Researcher: The target is nicotinamide riboside kinase 1 from Ixodidae, the hard ticks. The site is a largely helical surface bordered by loops and strands, and the binder is a 65-residue minibinder.

Target sequence: MLNNWMFVGVSGVTNGGKTSLVNHLRKAFEGCVVLHQDDFFRSKFDPKHEMITELNHANWEALSSVDWDALMDAVTACTSRQPSGLRLLIIDGHIIFNNPRLNELFDKRYFFTLPREECYARRLTRTYDPADVPGYFDKVVWPMYIKNLQEIKDAHIDVTYLDGTHDMGELHKTVLQDLRGFLEGRNGRC

Starting binder: SFKGMTPEQQVRTFIARLRQINADEDAGRVEGARRARAELLASYRYLPYEVQIRILRILFGKEKV

Co-folded model of the target and the binder:
């Protein structure tokens, strides 16, 4: 077994299934470390936020909404010791593949998609801080998701896409099988 | 301090210090090692992005020092 870190990214649309998948992987891979992009949002009063004048609201879907330096610090701290075997570092977040410096580190990338109406319906069931203002989903959340997804495709980033409308149990089995096959292939080549 | 170092020197120095800190901790000098680690890691964000990425690639086993 190699004594190194494997960097796994779980990204995608809001409410697509990222948290459920990460929780499943955490149970399947003993000793894995998880970092959540959501823990690194800048405070709501941070002047670096991109403001959307017509909504009088910050764009929480923009790269500027995240303190990437703090996230990179956390990655460095988590990996500062060589593990006793192969260990996973999992990062989940809606724009982690859209930051080029972070994206180049991932060994395996998963991305959840949803149709617009399903995404909207699911978003209505959750509480956000700050709360969505009228028009925020239609003017910001969905267009930014489409833009971010298009950036990933245009850059030809090697991503395994997951249809979030499918049964989560089947998605979890498929991802676990894919990831274990990837890890076995890596060990065989080393 | 990394002042006045080239990017290559910054990478080598950071990794060498981290490895010494890890060795100190393994040898039982835990308290001093923990403080030294916190100070070293606090310096990470002030390094050029190229240096930051190279350090991580080394920590992940994808690049040699």
């Amino acid at each position: 077994m190699l004594n190194n870190w494997m960097f796994v990214g779980v990204s995608g649309v809001t409410n697509g299934g990222k948290t459920s998948l990460v929780n499943h992987l955490r149970k399947a891979f003993e000793g894995c470390v998880v970092l959540h992009q959501d823990d690194f949002f800048r405070s709501k009063f941070d002047p670096k936020h991109e403001m959307i004048t017509e909504l009088n609201h910050a764009n929480w879907e923009a790269l500027s909404s995240v303190d990437w330096d703090a996230l990179m610090d956390a990655v460095t701290a988590c990996t500062s010791r060589q593990p006793s075997g192969l260990r996973l570092l999992i990062i989940d977040g809606h724009i982690i593949f859209n930051n080029p410096r972070l994206n180049e580190l991932f060994d395996k990338r998963y991305f959840f998609t949803l149709p617009r109406e399903e995404c909207y319906a699911r978003r209505l069931t959750r509480t956000y801080d700050p709360a969505d203002v009228p028009g925020y989903f239609d003017k910001v959340v969905w267009p930014m998701y489409i833009k971010n997804l298009q950036e990933i495709k245009d850059a030809h980033i090697d991503v395994t896409y997951l249809d979030g409308t499918h049964d989560m149990g089947e998605l979890h089995k498929t991802v676990l099988q894919d990831l274990r096959g990837f890890l076995e292939g890596r060990n065989g080549r080393c | 301090s990394f002042k006045g170092m080239t990017p290559e020197q910054q990478v080598r120095t950071f990794i060498a210090r981290l490895r010494q800190i890890n060795a100190d901790e393994d040898a039982g000098r835990v308290e001093g090692a923990r403080r030294a680690r916190a100070e070293l890691l606090a310096s990470y964000r002030y390094l050029p992005y190229e240096v930051q990425i190279r350090i991580l690639r080394i920590l992940f086993g994808k690049e040699k020092v």

How do they meet?

Modeller: Structures and effects on binding alike are computed predictions, not measurements. Binder helix 1 faces the target's Ser80 and Arg81 loop, helix 2 lies along target Met72 to Ala77, and helix 3 reaches target Arg101, Leu105, Trp5 and Phe7. Each variant is compared with its parent, the best design so far.

Researcher: What does R37H do in helix 2?

Modeller: It is predicted to be very damaging. Binder Arg37 hydrogen-bonds to target Ser80 and rests against Arg81 despite their like charges. With histidine, the binder cannot be placed reliably, so the start remains the parent.

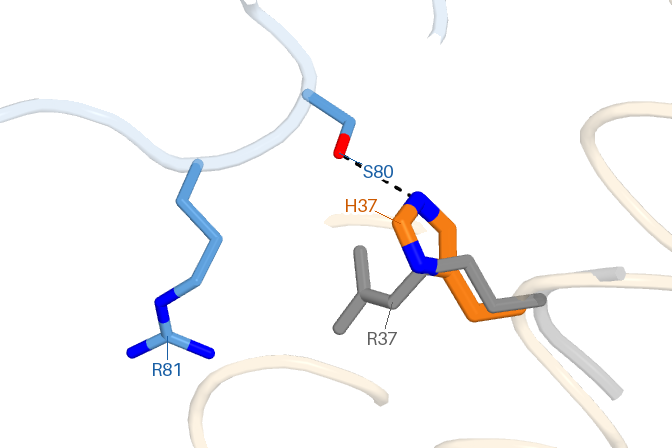
R37H beside target Ser80 and Arg81, with the old side chain gray, the new one orange and target residues blue. Only one of the repeated predictions is pictured each time, with dashes for its possible hydrogen bonds; the text goes by what most predictions agree on, which may be fewer bonds.

Researcher: And N22R, in helix 1?

Modeller: Far inferior by the score. Binder Asn22 hydrogen-bonds to target Arg81 and the Ser80 backbone, while the variant has no dependable pose. Arginine may be too long here, and its charge may repel Arg81.

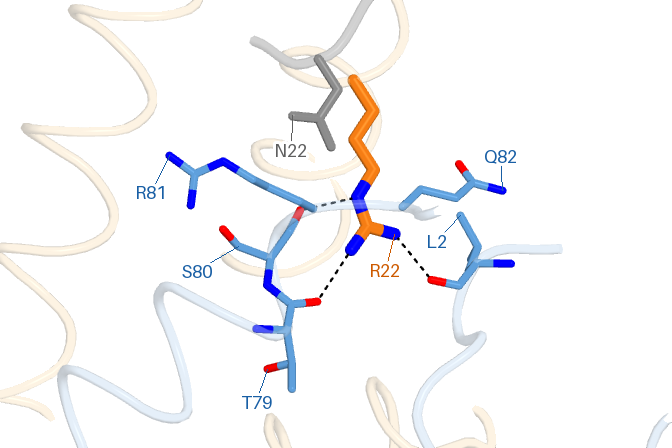
N22R near target Thr79, Ser80, Arg81 and Gln82.

Researcher: What about Y49D, in helix 3?

Modeller: It is predicted to boost binding and becomes the parent. The tyrosine's hydrogen bond to target Asp69 gives way to a salt bridge with target Arg101, a charge pairing that plausibly explains the gain. Binder Gln52 also picks up a hydrogen bond to that arginine.

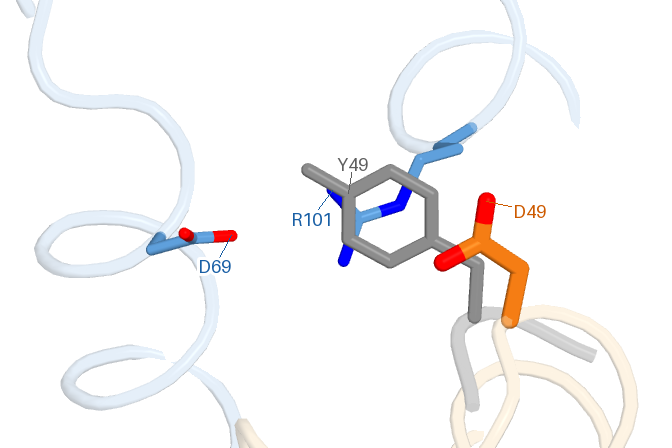
Y49D with target Asp69 and Arg101.

Researcher: How does L18M fare in helix 1?

Modeller: It is predicted to diminish binding. Either side chain touches target Ser80, but binder Arg37 loses its hydrogen bond to that serine, and binder Ile53 leaves target Leu105. The cost may be indirect.

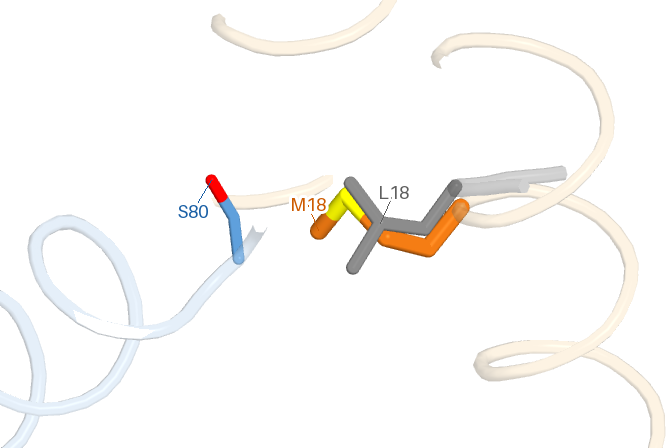
L18M beside target Ser80.

Researcher: What happens with R37Y?

Modeller: Predicted binding is sharply diminished. The parent's arginine hydrogen-bonds to target Ser80, whereas tyrosine leaves the binder's placement uncertain. A rigid ring may be a poor replacement for a long, flexible side chain.

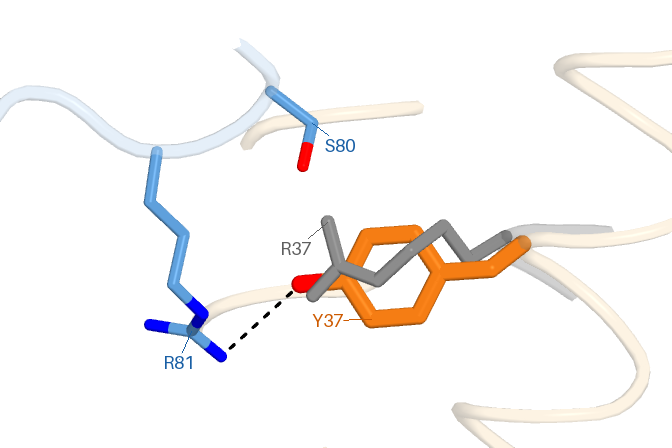
R37Y near target Ser80 and Arg81.

Researcher: And F14S, in helix 1?

Modeller: Inferior by the score. Binder Phe14 only grazes target Thr76, and serine makes no lasting contact. Helix 2 also loses contacts with target Met72, Asp73 and Ser80, so the ring may support the binder's own packing.

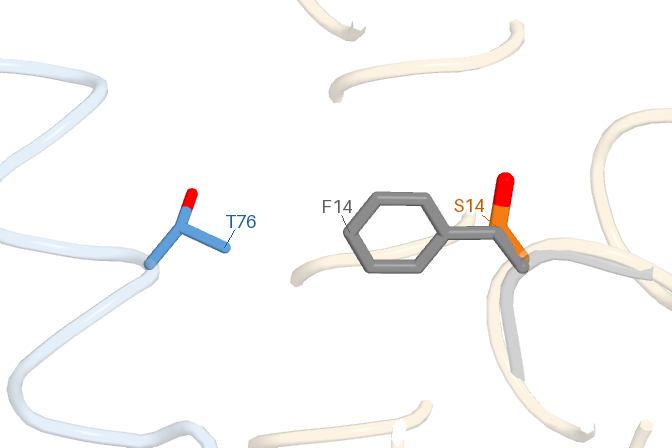
F14S near target Thr76.

Researcher: What does F60L do in helix 3?

Modeller: It is predicted to boost binding greatly and is carried forward. Leucine keeps the packing against target Trp5, Phe7 and Leu105, while giving up Val75, Thr79 and a backbone hydrogen bond to Trp5. Binder Lys62 now leans on target Leu105. The smaller side chain may fit this hydrophobic patch more comfortably.

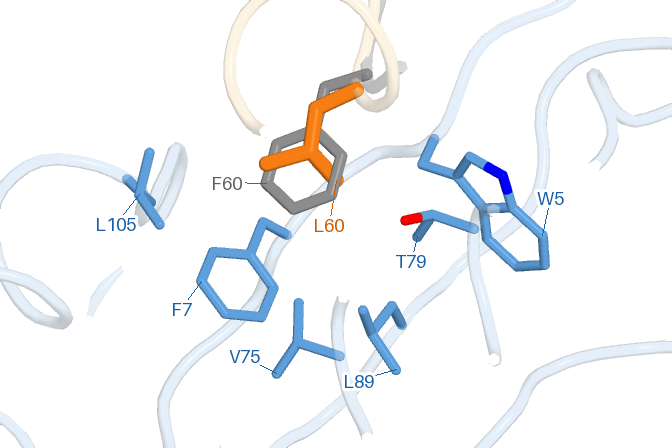
F60L among target Trp5, Phe7, Val75, Thr79, Leu89 and Leu105.

Researcher: How about L41S+G61D?

Modeller: The pair is far inferior by the score. In helix 2, serine gives up the leucine's packing on target Thr76 and Ala77. The new loop aspartate rests on target Asn4, which glycine only brushes. Lost hydrophobic contact is a plausible cause, but neither substitution is tested alone.

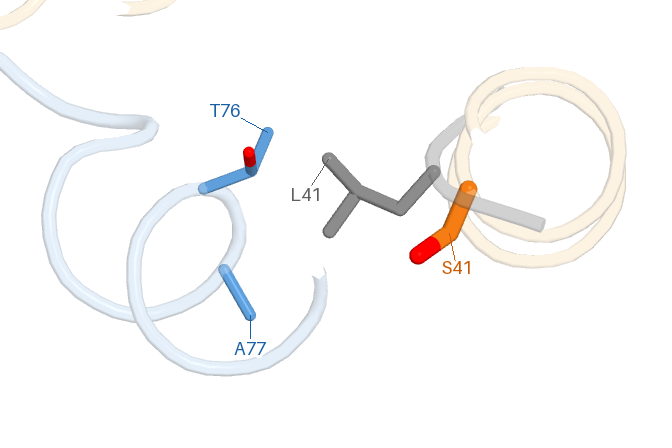
L41S beside target Thr76 and Ala77.

Researcher: And L56A, in helix 3?

Modeller: It is predicted to be tolerated, with essentially no change, and the parent keeps leucine. Binder Leu56 touches target Met72, Val75, Thr76 and Leu105, while alanine reaches only Leu105. Gains elsewhere may compensate: binder Tyr44 hydrogen-bonds to target Thr76, and binder Asp49 recovers its salt bridge with target Arg101.

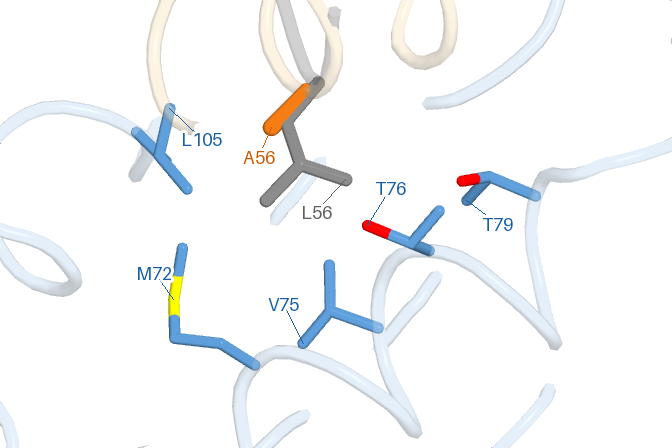
L56A among target Met72, Val75, Thr76, Thr79 and Leu105.

Researcher: What comes of E25I+Q52Y?

Modeller: Together they are predicted to be very damaging. Isoleucine in helix 1 removes a salt bridge to target Arg81. Tyrosine in helix 3 trades a hydrogen bond to target Arg101 for packing on it and Met72. Either polar loss could matter, as could lost helix 2 contacts.

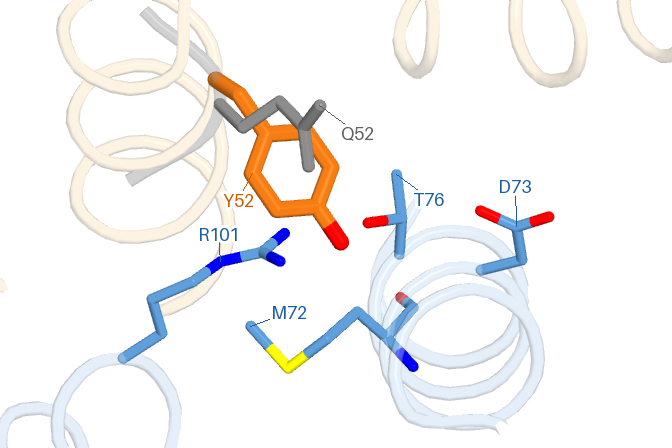
Q52Y with target Met72, Asp73, Thr76 and Arg101.

Researcher: And L41F+L60F?

Modeller: Far inferior by the score. The parent's leucines cover target Thr76 and Ala77 and the patch around Trp5, but the variant has no trustworthy pose. Restoring binder Phe60 reverses an earlier gain and probably contributes, while the share of Phe41 is unknown.

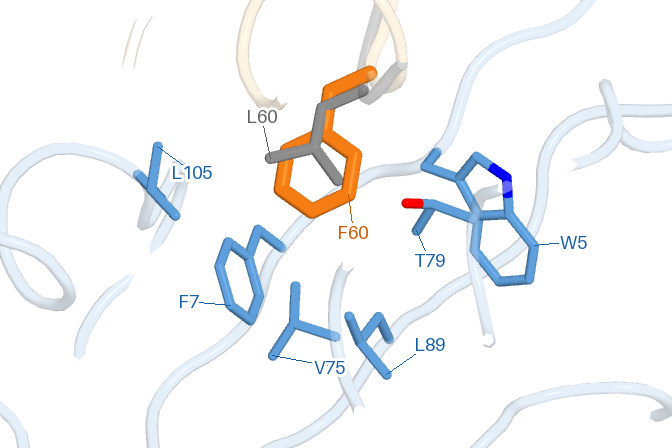
L60F among target Trp5, Phe7, Val75, Thr79, Leu89 and Leu105.

Researcher: What about K62L, in the loop after helix 3?

Modeller: It is predicted to diminish binding. Leucine still touches target Leu105 but lacks the lysine's hydrogen bond to that backbone and its salt bridge with target Asp107. This edge seems to prefer a positive charge.

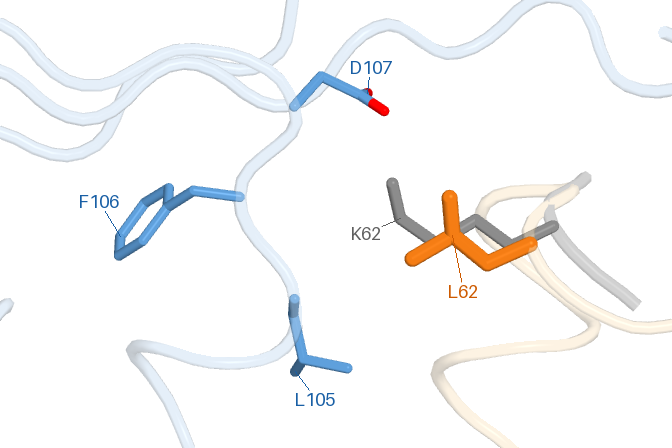
K62L beside target Leu105, Phe106 and Asp107.

Researcher: How does R37D fare?

Modeller: It is predicted to be highly damaging. Binder Arg37 sits near the like charge of target Arg81, yet aspartate forms no stable contact in its place. It may be too short to exploit the opposite charge, though the contacts do not explain so large a loss.

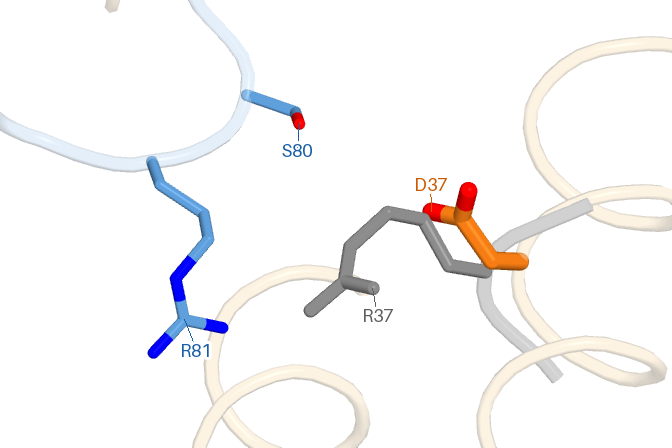
R37D near target Ser80 and Arg81.

Researcher: And R37E+L41M?

Modeller: That variant is inferior by the score. Glutamate removes the like-charge pairing and hydrogen-bonds to target Ser80, while methionine preserves packing on target Thr76 and Ala77. Binder Tyr44 and Arg45 lose packing on target Met72 and Asp73, respectively, which may outweigh the gains. Neither substitution can be singled out.

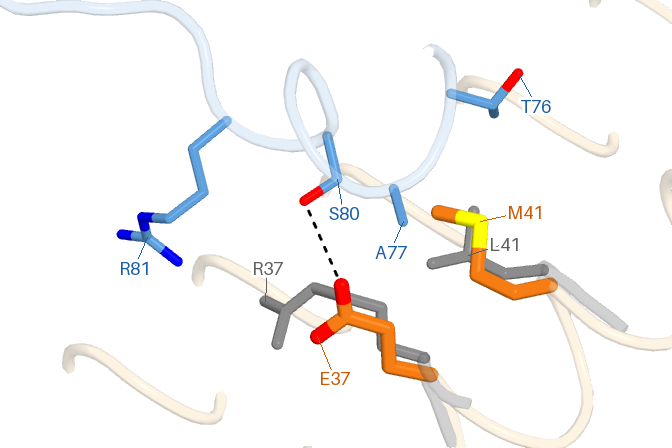
R37E+L41M with target Thr76, Ala77, Ser80 and Arg81.

Researcher: What does N22T+L56Q do?

Modeller: It is predicted to diminish binding severely. Threonine loses the asparagine's hydrogen bonds to target Ser80 and Arg81. Glutamine replaces hydrophobic packing with hydrogen bonds to target Thr76, Arg101 and the Met72 backbone. The binder shifts, and its Asp26 loses a salt bridge to target Arg81. The new bonds apparently cannot compensate, though either substitution could be responsible.

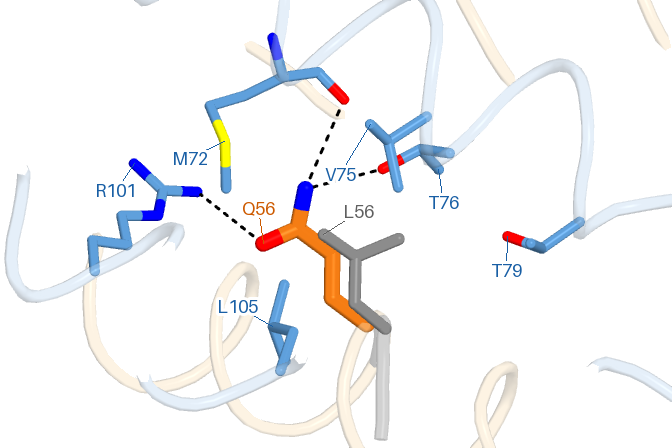
L56Q among target Met72, Val75, Thr76, Arg101 and Leu105.

Researcher: How about Y44F+I53V?

Modeller: The pair is predicted to be advantageous and becomes the parent. In helix 2, phenylalanine stays on target Thr76 but leaves Met72. In helix 3, valine touches target Arg101 and Glu104 just as isoleucine does. Both side chains get smaller, but the contacts reveal neither why this helps nor which substitution matters.

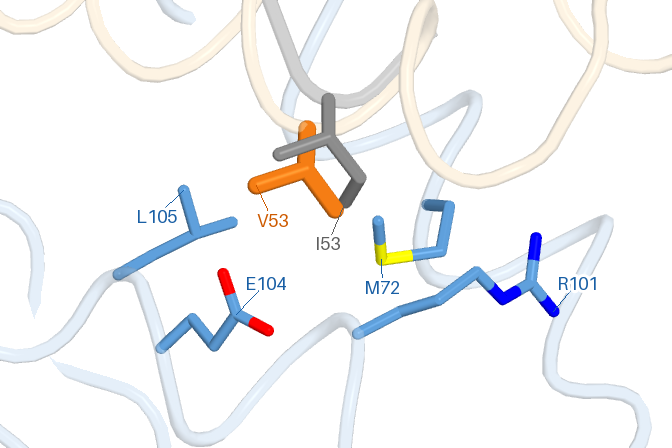
I53V near target Met72, Arg101, Glu104 and Leu105.

Researcher: What happens with L60Y?

Modeller: It is far inferior by the score. In this parent, binder Leu60 packs against target Trp5, Phe7 and Leu105 and shares a backbone hydrogen bond with Trp5. Tyrosine yields no reliable placement, consistent with this patch disfavoring aromatic bulk.

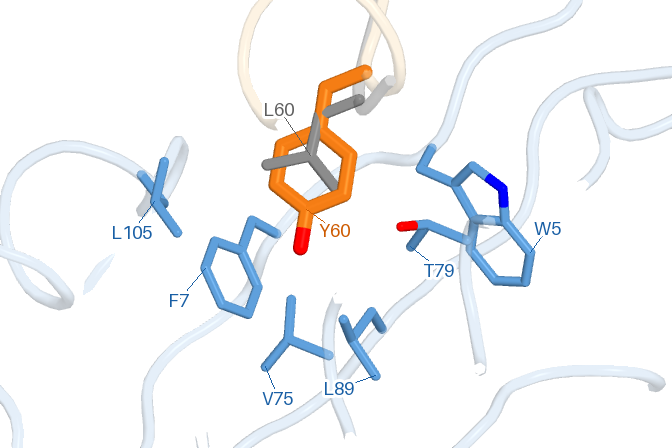
L60Y among target Trp5, Phe7, Val75, Thr79, Leu89 and Leu105.

Researcher: And L60T?

Modeller: It is predicted to be damaging. Threonine touches target Trp5, Phe7 and Thr79 but loses Leu105 and the backbone bond to Trp5. Binder Lys62 also lets go of target Leu105. Threonine is perhaps too short and polar here.

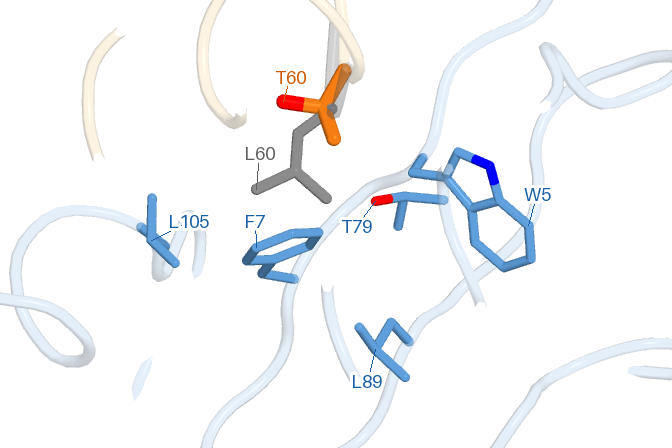
L60T among target Trp5, Phe7, Thr79, Leu89 and Leu105.

Researcher: Which design is best overall?

Modeller: The one carrying Y44F+Y49D+I53V+F60L. It is far superior to the start by the score, and its interface is confidently predicted.

Final binder: SFKGMTPEQQVRTFIARLRQINADEDAGRVEGARRARAELLASFRYLPDEVQVRILRILLGKEKV

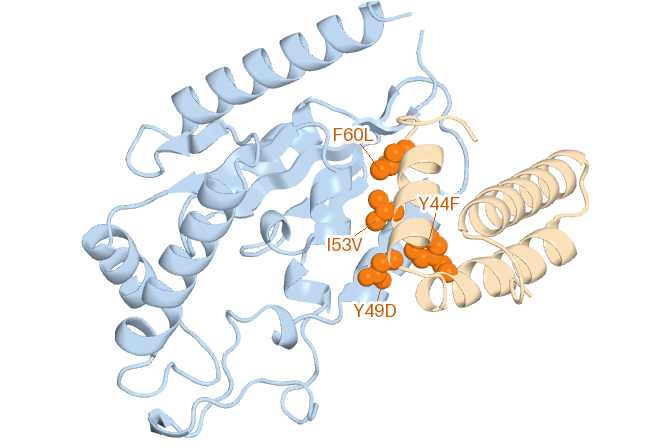
The whole final complex, with the target pale blue, the binder pale orange and side chains that differ from the start as orange spheres.

Researcher: So what does this target want from a binder?

Modeller: The predictions favor a hydrophobic center with polar edges. Binder Leu41 and Phe44 cover the target helix around Thr76, and leucine at binder position 60 suits the target's Trp5, Phe7 and Leu105 patch better than phenylalanine, tyrosine or threonine. Binder Leu56 packs broadly, although alanine is tolerated, and Phe44 with Val53 is favored as a pair.

At the edges, they favor binder Asn22 for hydrogen bonding and acidic Glu25 and Asp26 around target Arg81, binder Asp49 and Gln52 facing target Arg101, and binder Lys62 reaching target Asp107. They also favor keeping binder Arg37 despite its positive neighbor. They weigh against rings or aspartate at binder position 37, arginine at 22, serine at 14, methionine at 18, and trading the edge salt bridges for hydrophobic side chains.